Designing a Minibinder Against Dodecin

The target was dodecin from Alphaproteobacteria, a member of a family of small flavin-binding proteins. The site lay along the edge of a β-strand and took in the turn and strand that follow it, together with the start of a neighbouring helix.

Target sequence: MAIMKSTQIMSDSSQSFEHAIANGVDRFGKTVKYVRSASVNHMSVTVKDGKVDKYRVNMQITFEVK

Starting binder, 85 residues: SVEELIDKAVELALELAKKLGGEDAEKYFPGEVIQFRPEGDRILLNVNYIYDENGNPIEISKTGKSMEEALEKAIKKLEEMIARQ

Structure prediction before any mutation:
Amino acid sequence: MAIMKSTQIMSDSSQSFEHAIANGVDRFGKTVKYVRSASVNHMSVTVKDGKVDKYRVNMQITFEVK
Amino acid sequence: SVEELIDKAVELALELAKKLGGEDAEKYFPGEVIQFRPEGDRILLNVNYIYDENGNPIEISKTGKSMEEALEKAIKKLEEMIARQ
């Protein structure tokens, strides 16, 4: 029987939302095994000196407990 | 690209904020200026942290089938508001 757990994480990138997602999933997967999916809760940008600073993604990561 | 549209929207948001609140308006961008959130099969976009002359928040909210569509609508609204100032 597979038990799934999910948690919310936030990841930033100076490049893009896609990079923030990939980096967040990759780094989270270094601390837990069996990551199965990531679902975006919301995306946003922060601003510094009148320009985009960070692309921010809030995501729900689901992983299997074995 | 989405990134180019975001850059334009941020530029316009700051321009509007300065017209309404003066040269210090950038200090009012303490967080997530543009936020996207899934809403069913659409995307909801909010532009945050713009305040009128009286300090009341201005709500800019647009939906689209994509981030690009929602951004295009937000850019159009921002341009209209700037033109009225």
């Amino acid at each position: 029987m597979a038990i799934m757990k999910s948690t919310q994480i936030m990841s930033d990138s100076s490049q893009s939302f896609e990079h923030a997602i990939a980096n967040g999933v990759d780094r989270f997967g270094k601390t837990v095994k069996y990551v199965r999916s990531a679902s975006v809760n919301h995306m946003s940008v922060t601003v510094k000196d009148g320009k985009v600073d960070k692309y921010r993604v809030n995501m729900q990561i689901t992983f299997e407990v074995k | 690209s989405v990134e180019e549209l975001i850059d334009k929207a941020v530029e316009l948001a700051l321009e509007l904020a300065k017209k309404l609140g003066g040269e210090d308006a950038e200090k009012y961008f303490p967080g997530e200026v543009i936020q996207f959130r899934p809403e069913g099969d659409r995307i909801l976009l909010n532009v945050n942290y713009i305040y009128d002359e009286n300090g009341n928040p201005i709500e800019i909210s647009k939906t689209g089938k994509s981030m690009e569509e929602a951004l295009e609508k937000a850019i159009k609204k921002l341009e209209e508001m700037i033109a009225r100032q």

All structures and binding outcomes here came from prediction, and none was measured.

In the starting model, the binder's first strand paired with the target's edge, with Val33, Ile34 and Phe36 making backbone hydrogen bonds to target Val45 or Met43. Binder Ile6, Val10 and Met67 reached from the helices to cover nearby hydrophobic side chains. Each step applied several swaps to the working design, the best binder up to that point.

1. Binder glutamate 26 was changed to aspartate, isoleucine 34 to tryptophan, glutamine 35 to isoleucine and methionine 67 to leucine. Glu26 had hydrogen-bonded to the backbone of target Gly50, Ile34 had paired with Val45, Gln35 had touched Ser44, and Met67 had covered Phe17 and Met43. The variant was predicted to be a worse binder than the working design and was dropped. It gave no reliable bound structure, leaving the cause unclear.

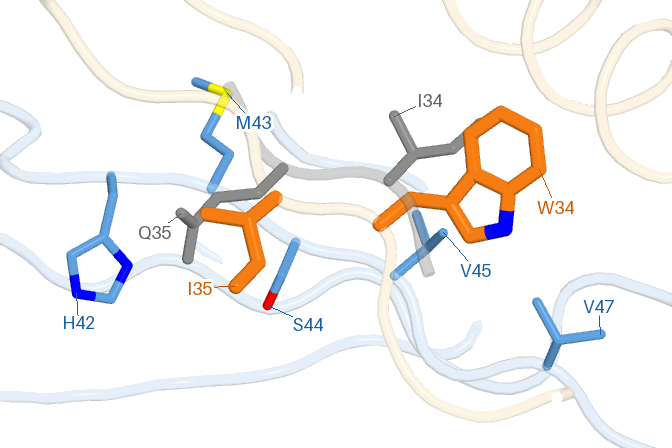
Isoleucine 34 to tryptophan and glutamine 35 to isoleucine, with old side chains gray, new ones orange, and target residues including Met43, Ser44 and Val45 blue. The close-ups each come from a single predicted structure, whose polar contacts are dashed; the text goes by what most predictions agree on, which may be fewer bonds.

2. Binder glycine 21 was changed to methionine and proline 30 to serine. Neither had touched the target consistently. The pair improved predicted affinity and was carried forward. Met21 made no steady contact and Ser30 only grazed target Val47, but binder Gly31 gained a backbone hydrogen bond to that valine. Binder Glu26 settled against target Gly50, while Ile34 lost its packing against Val45. Removing proline may have freed the loop to extend the strand pairing, although neither swap was tested alone.

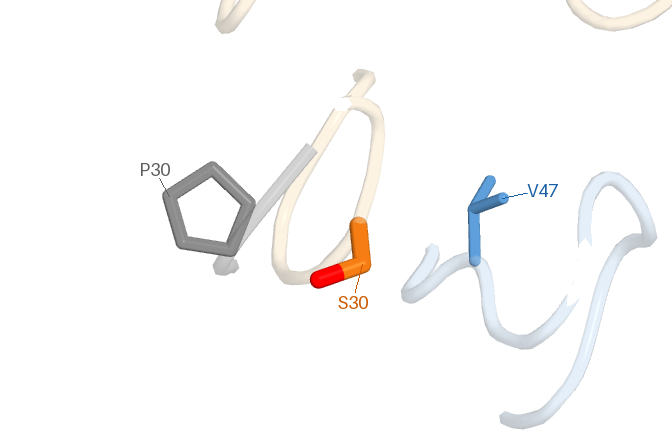
Proline 30 to serine, beside target Val47.

3. Binder serine 30 was returned to proline, and glutamate 32 changed to arginine. Ser30 had grazed target Val47, and Glu32 had touched Ser44 and formed a salt bridge with Arg56. Predicted binding was greatly diminished, and no dependable complex emerged. Arginine probably turned an attraction into a repulsion, and proline may have restricted the loop again.

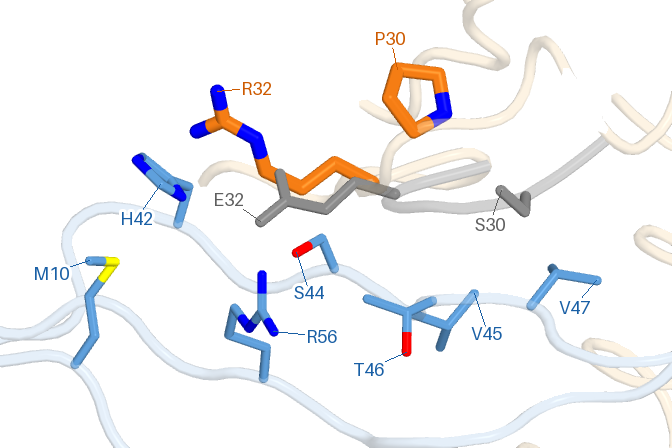
Glutamate 32 to arginine and serine 30 to proline, near target Ser44, Val47 and Arg56.

4. Along the binder's first helix, glutamate 3 and aspartate 7 were changed to isoleucine, valine 10 to methionine and leucine 14 to glutamate. Together they had faced target Tyr55, Val52, Val47 and Gly50. The variant was modelled as much the weaker binder, with no trustworthy placement on the target. Reshaping so much of one helix face may have spoiled its fit.

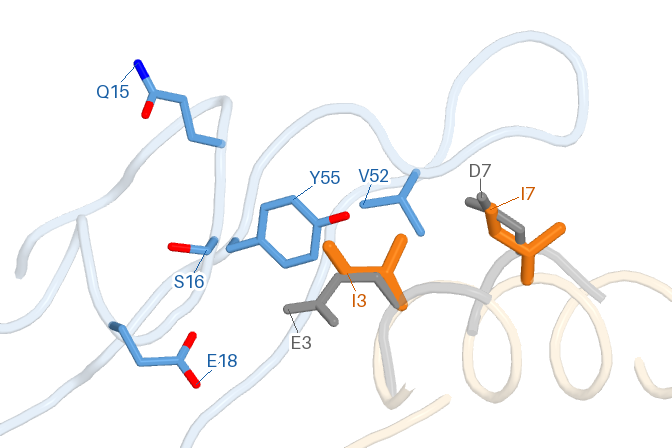
Glutamate 3 and aspartate 7 to isoleucine, near target Glu18, Val52 and Tyr55.

5. Binder glutamate 3 was changed to aspartate, aspartate 7 to lysine, phenylalanine 29 to glutamate and glutamate 32 to arginine. Their respective target partners had been Tyr55, Val52 (lightly), Val47 and Arg56. With these swaps, the binder was expected to bind far less tightly. Its position was uncertain, but reversing the charge opposite Arg56 and putting a carboxylate beside Val47 were plausible costs.

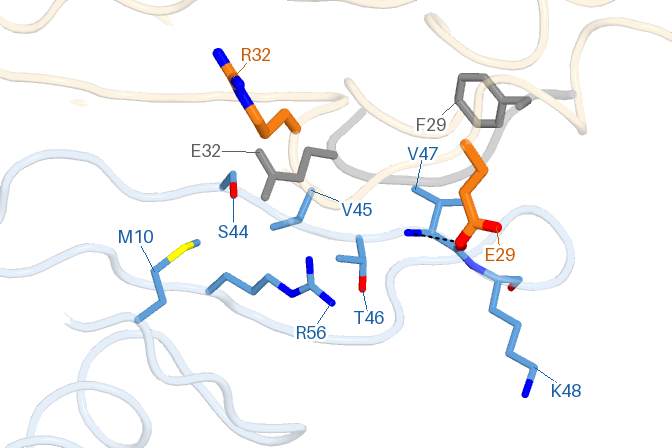
Glutamate 32 to arginine and phenylalanine 29 to glutamate, near target Val47 and Arg56.

6. Binder valine 10 was changed to methionine, glycine 31 to lysine, phenylalanine 36 to tryptophan and methionine 67 to histidine. The first two had met target Val47, and the others Phe17 and Met43. The prediction was for a far worse binder than the working design. No convincing complex formed, perhaps because bulkier side chains crowded both ends of the site.

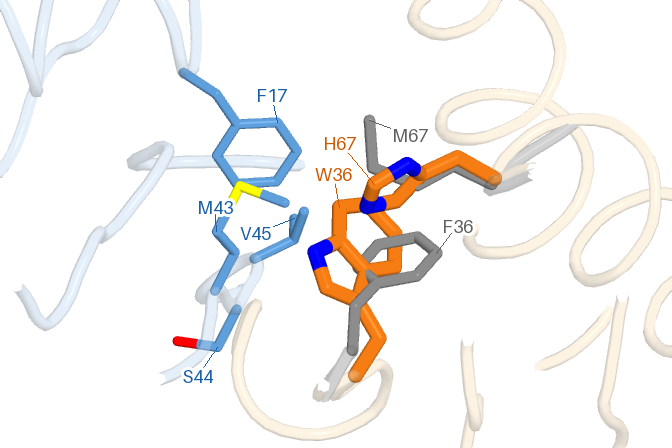
Phenylalanine 36 to tryptophan and methionine 67 to histidine, laid onto the earlier pose beside target Phe17 and Met43.

7. Binder phenylalanine 29 was changed to tryptophan and glycine 31 to leucine. Both had held target Val47, by packing and by a backbone hydrogen bond respectively. The swaps sharply weakened predicted affinity. Trp29 still met Val47, but Leu31 lay against target Thr46 without the hydrogen bond, and contacts with target Val52 and Gly50 disappeared. The pairing may have depended on a backbone shape that glycine adopts easily.

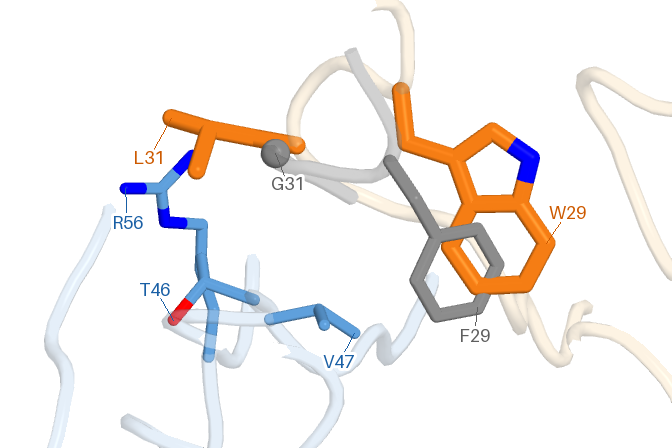
Glycine 31 to leucine and phenylalanine 29 to tryptophan, near target Thr46 and Val47.

8. Binder valine 10 was changed to leucine, glutamate 32 to phenylalanine, isoleucine 34 to lysine and phenylalanine 36 to leucine. Their respective target partners had included Val52, Arg56, Val45 and Phe17. Computed binding was diminished. Phe32 now hydrogen-bonded to the Val45 backbone while Lys34 did not, suggesting that the strand had slipped. The salt bridge and binder Gly31's hydrogen bond were gone, and Leu36 kept target Met43 but missed Phe17. New contacts from the first helix apparently could not compensate.

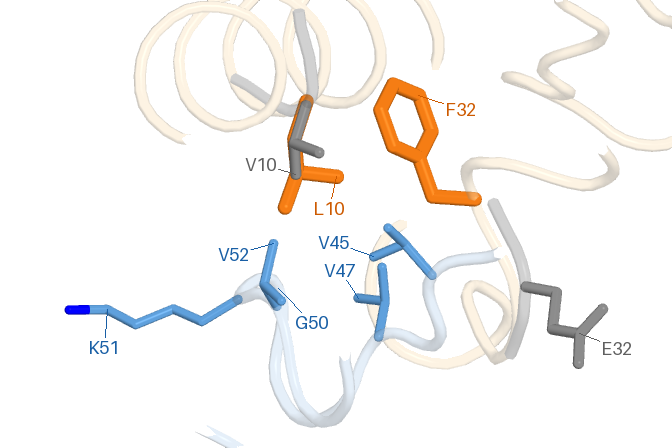
Glutamate 32 to phenylalanine and valine 10 to leucine near target Val45, Val47 and Val52, with the old binder laid onto the new pose.

9. Binder glutamate 26 was changed to lysine, serine 30 to aspartate, glutamate 32 to serine and arginine 37 to tyrosine. The glutamates had engaged target Gly50, Ser44 and Arg56, while the others had brushed Val47, Asn41 and His42. The variant was predicted to be the weaker binder by a wide margin. Lys26 reached target Asp49 and Gly50, Asp30 grazed Val47 and Lys48, Ser32 hydrogen-bonded to Ser44, and Tyr37 rested on His42. Losing the salt bridge may have outweighed these contacts.

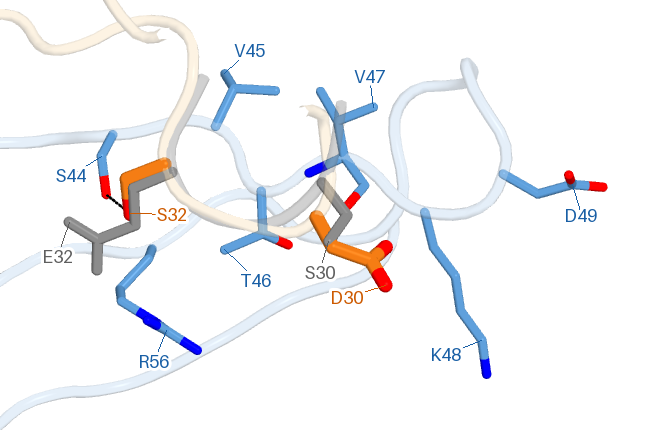
Glutamate 32 to serine and serine 30 to aspartate, near target Ser44, Lys48 and Arg56.

10. Binder isoleucine 6 was changed to phenylalanine, valine 10 to isoleucine, glutamate 26 to serine and methionine 67 to tryptophan. Glu26 had touched target Gly50, and the rest had covered the hydrophobic surface spanning Phe17, Val45 and Val52. The binder was expected to hold far less tightly and could not be placed reliably. The larger side chains probably overfilled the interface.

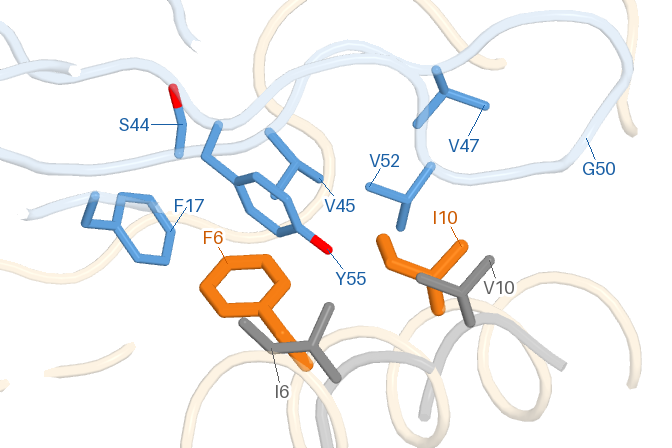
Isoleucine 6 to phenylalanine and valine 10 to isoleucine, near target Phe17, Val45 and Val52.

11. Binder glutamate 3 was changed to threonine and methionine 67 to tyrosine. Glu3 had lain against target Tyr55, near the like-charged Glu18, and Met67 against Phe17 and Met43. The variant was modelled as a worse binder. Thr3 only skimmed target Gln15 and Tyr55, and Tyr67 kept Met43 alone. The lost packing seemingly outweighed both the relief of repulsion and a new hydrogen bond from binder Ser30 to the backbone of target Val47.

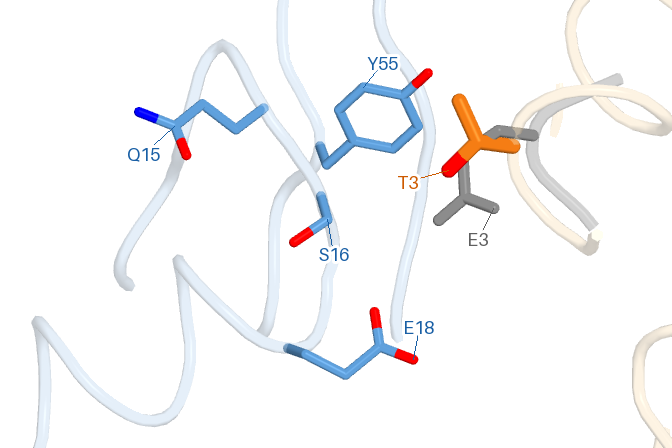
Glutamate 3 to threonine, near target Gln15, Glu18 and Tyr55.

12. Binder glutamate 3 was changed to glutamine and leucine 14 to phenylalanine. They had rested on target Tyr55 and Gly50. The swaps left predicted affinity about as it was and were not kept. Both contacts survived, and Gln3 hydrogen-bonded to the backbone of target Gln15. Binder Val10 gained target Lys51, while Glu26 left Gly50. The charge at position 3 seemed to matter little, unless opposing effects cancelled.

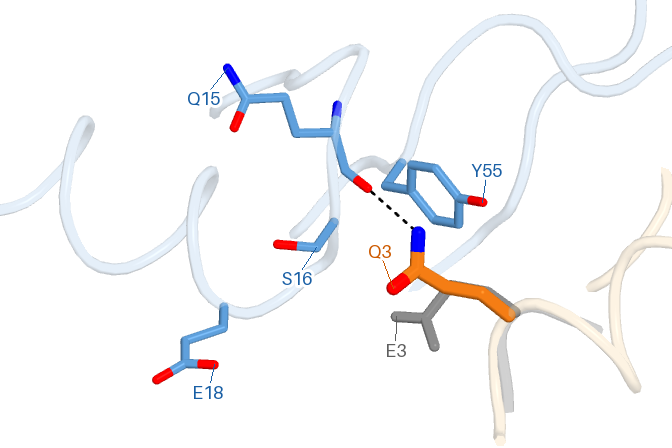
Glutamate 3 to glutamine, near target Gln15, Glu18 and Tyr55.

13. Binder isoleucine 6 was changed to valine and glutamate 26 to asparagine. Ile6 had touched target Phe17, Val45 and Tyr55, and Glu26 had touched Gly50. This binder was expected to bind more tightly and became the working design. Val6 gave up Phe17, Asn26 only brushed target Asp49 and Gly50, and Gln35 loosened from Ser44. However, binder Val2 now covered Phe17, and Glu3 hydrogen-bonded to its backbone and touched target Ser16. The smaller valine may have let the helix tip settle closer.

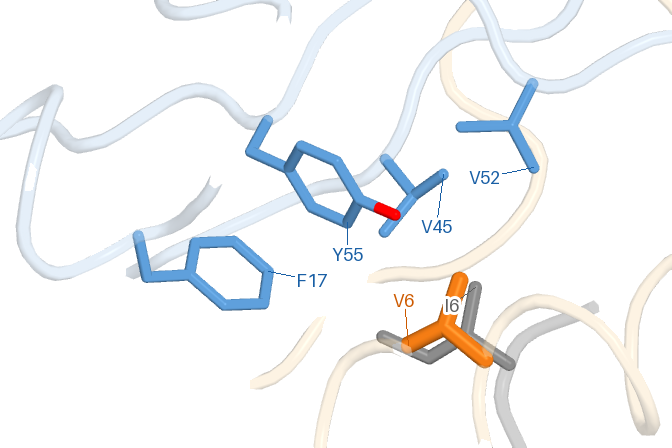
Isoleucine 6 to valine, near target Phe17, Val45 and Tyr55.

14. Binder valine 2 was changed to tryptophan and phenylalanine 36 to arginine. Both had pressed on target Phe17, and Phe36 also on Met43. Predicted binding fell steeply, with no credible bound structure. This hydrophobic patch probably could not accommodate the charge, the bulk, or both.

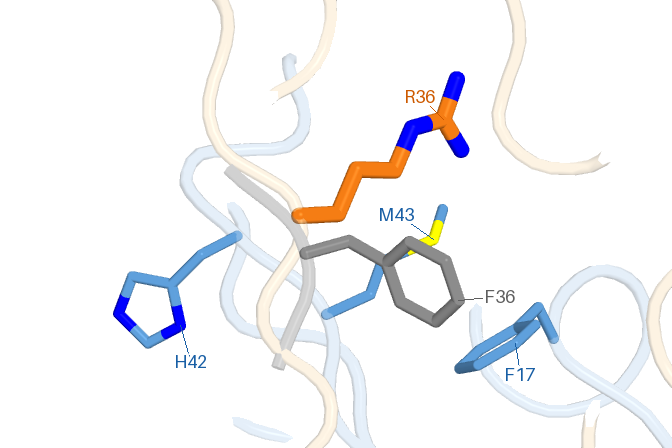
Phenylalanine 36 to arginine, laid onto the earlier pose beside target Phe17, His42 and Met43.

15. Binder phenylalanine 29 was changed to leucine and glutamate 59 to phenylalanine. By then Phe29 only grazed target Val47, and Glu59 had no steady contact. The variant was computed to be the weaker binder. Contacts at both positions were unchanged and explained little, although a hydrogen bond from binder Ser30 to the backbone of target Val47 was lost.

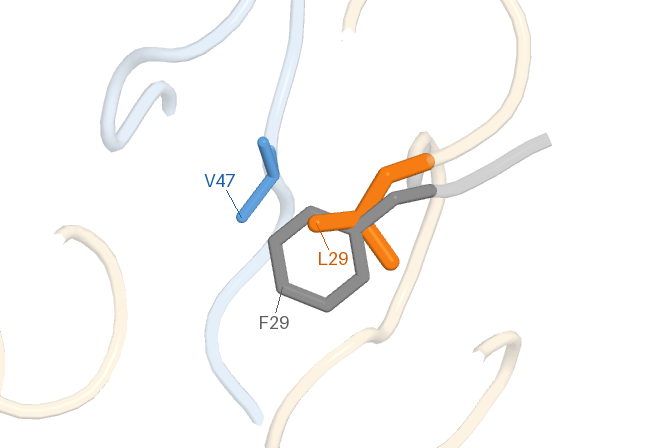
Phenylalanine 29 to leucine, beside target Val47.

16. Binder valine 10 was changed to alanine and leucine 14 to phenylalanine. Val10 had nestled against target Val47 and Val52, and Leu14 against Gly50. A worse binder was predicted. Phe14 kept its contact, but Ala10 scarcely reached Val52. Binder Ser30 lost its hydrogen bond, and Phe36 left target Phe17. Because Phe14 had been tolerated in step 12, a gap left by alanine was the likelier cause.

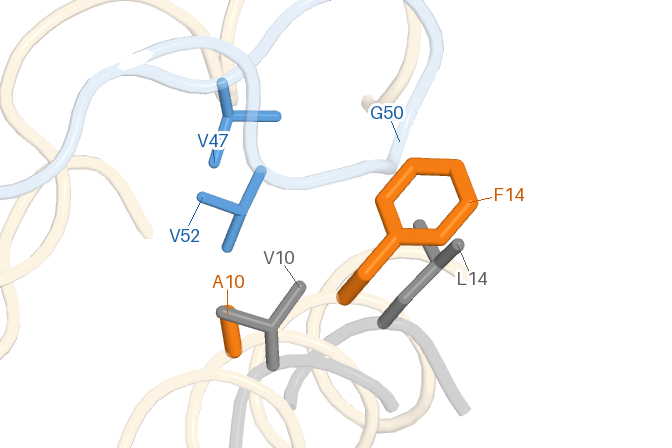
Valine 10 to alanine and leucine 14 to phenylalanine, near target Val47, Gly50 and Val52.

17. Binder asparagine 26 was changed to isoleucine, glutamine 35 to threonine, valine 47 to isoleucine and methionine 67 to lysine. Asn26 had brushed target Asp49 and Gly50, Gln35 had brushed Met43 and Ser44, and Met67 had covered Phe17 and Met43. The binder's own Val47 had no steady target contact. The swaps improved predicted affinity and were all kept. Ile26 packed more fully against the target turn, while contacts at positions 35 and 47 were unchanged. Lys67 retained both partners, presumably through its long hydrocarbon stem, though binder Glu3 lost its hydrogen bond to Phe17. No single swap could be credited.

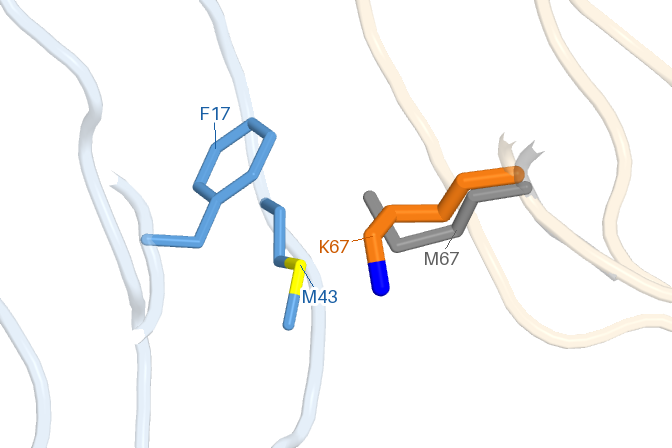
Methionine 67 to lysine, beside target Phe17 and Met43.

18. Binder isoleucine 26 was changed to aspartate, glutamate 32 to alanine, proline 38 to glutamate and isoleucine 47 to alanine. Ile26 had covered target Asp49 and Gly50, Glu32 had bonded to Ser44 and Arg56, and Pro38 had grazed Asn41. Binder Ile47 had no steady target partner. Modelled binding was greatly diminished. Asp26 and Glu38 made no lasting contact, and Ala32 merely skimmed target Val45 and Val47. The missing salt bridge and repulsion from Asp49 were likely contributors.

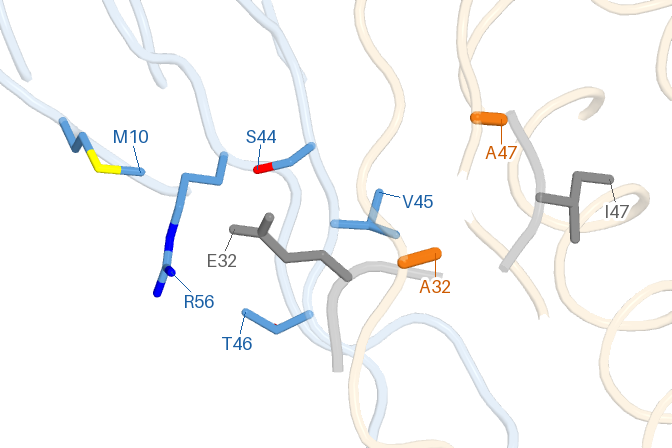
Binder glutamate 32 and isoleucine 47 to alanine, shown with target Ser44, Val45 and Arg56.

19. Binder glutamate 3 was changed to aspartate and isoleucine 34 to valine. They had leaned on target Tyr55 and Val45. The variant was predicted to be much the weaker binder. Asp3 touched target Ser16 and Tyr55 but remained near Glu18, and Val34 kept its backbone hydrogen bond without the packing. Binder Val6 also lost Tyr55, and Lys67 lost target Phe17, suggesting that two small truncations had loosened the wider interface.

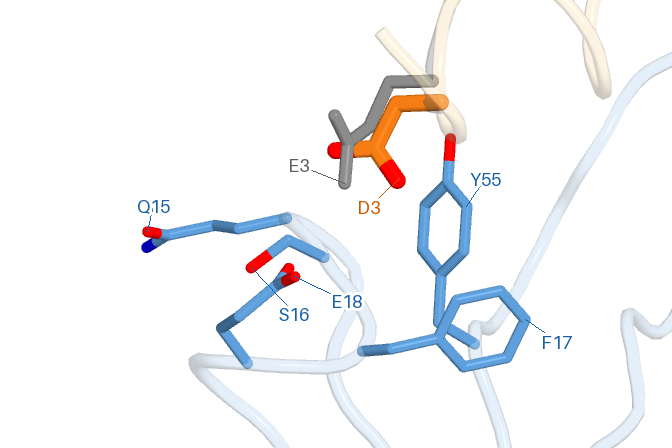
Glutamate 3 to aspartate, near target Ser16, Glu18 and Tyr55.

The best design came from step 17 and differed from the start at Val6, Met21, Ile26, Ser30, Thr35, Ile47 and Lys67. It was predicted to bind far better than the starting binder, through a confidently modelled interface.

Final sequence: SVEELVDKAVELALELAKKLMGEDAIKYFSGEVITFRPEGDRILLNINYIYDENGNPIEISKTGKSKEEALEKAIKKLEEMIARQ

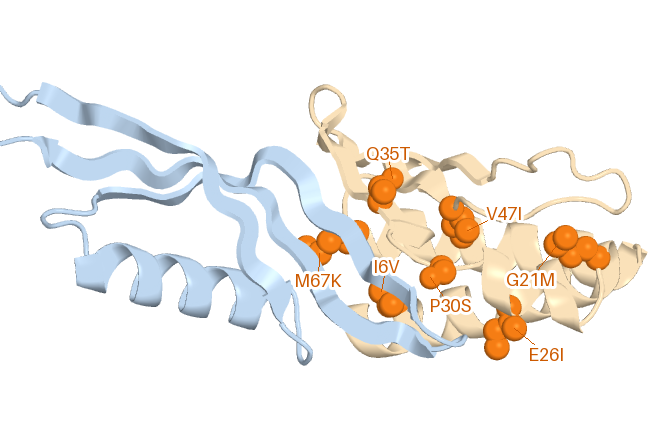
The final complex, with the target pale blue, the binder pale orange and side chains that differ from the start as orange spheres.

Since swaps always came in groups, preferences at single positions remained inferences. The predictions favored a binder whose backbone paired with target Met43, Val45 and Val47, using Gly31, Val33, Ile34 and Phe36, with serine rather than proline at position 30. They also favored glutamate at 32, opposite target Arg56, as every variant that replaced it fared worse.

Around that strand, the predictions favored closely fitted hydrophobic side chains: valine at binder positions 2, 6 and 10, isoleucine at 26 and 34, and phenylalanine at 29 and 36. Position 67 suited a long, flexible methionine or lysine over target Phe17 and Met43, and position 3 suited glutamate or glutamine against target Tyr55. The changes to avoid, by these predictions, were a positive charge facing target Arg56, aspartate facing target Asp49, any side chain at binder position 31, a charged residue in place of either phenylalanine, and larger rings crowding target Phe17.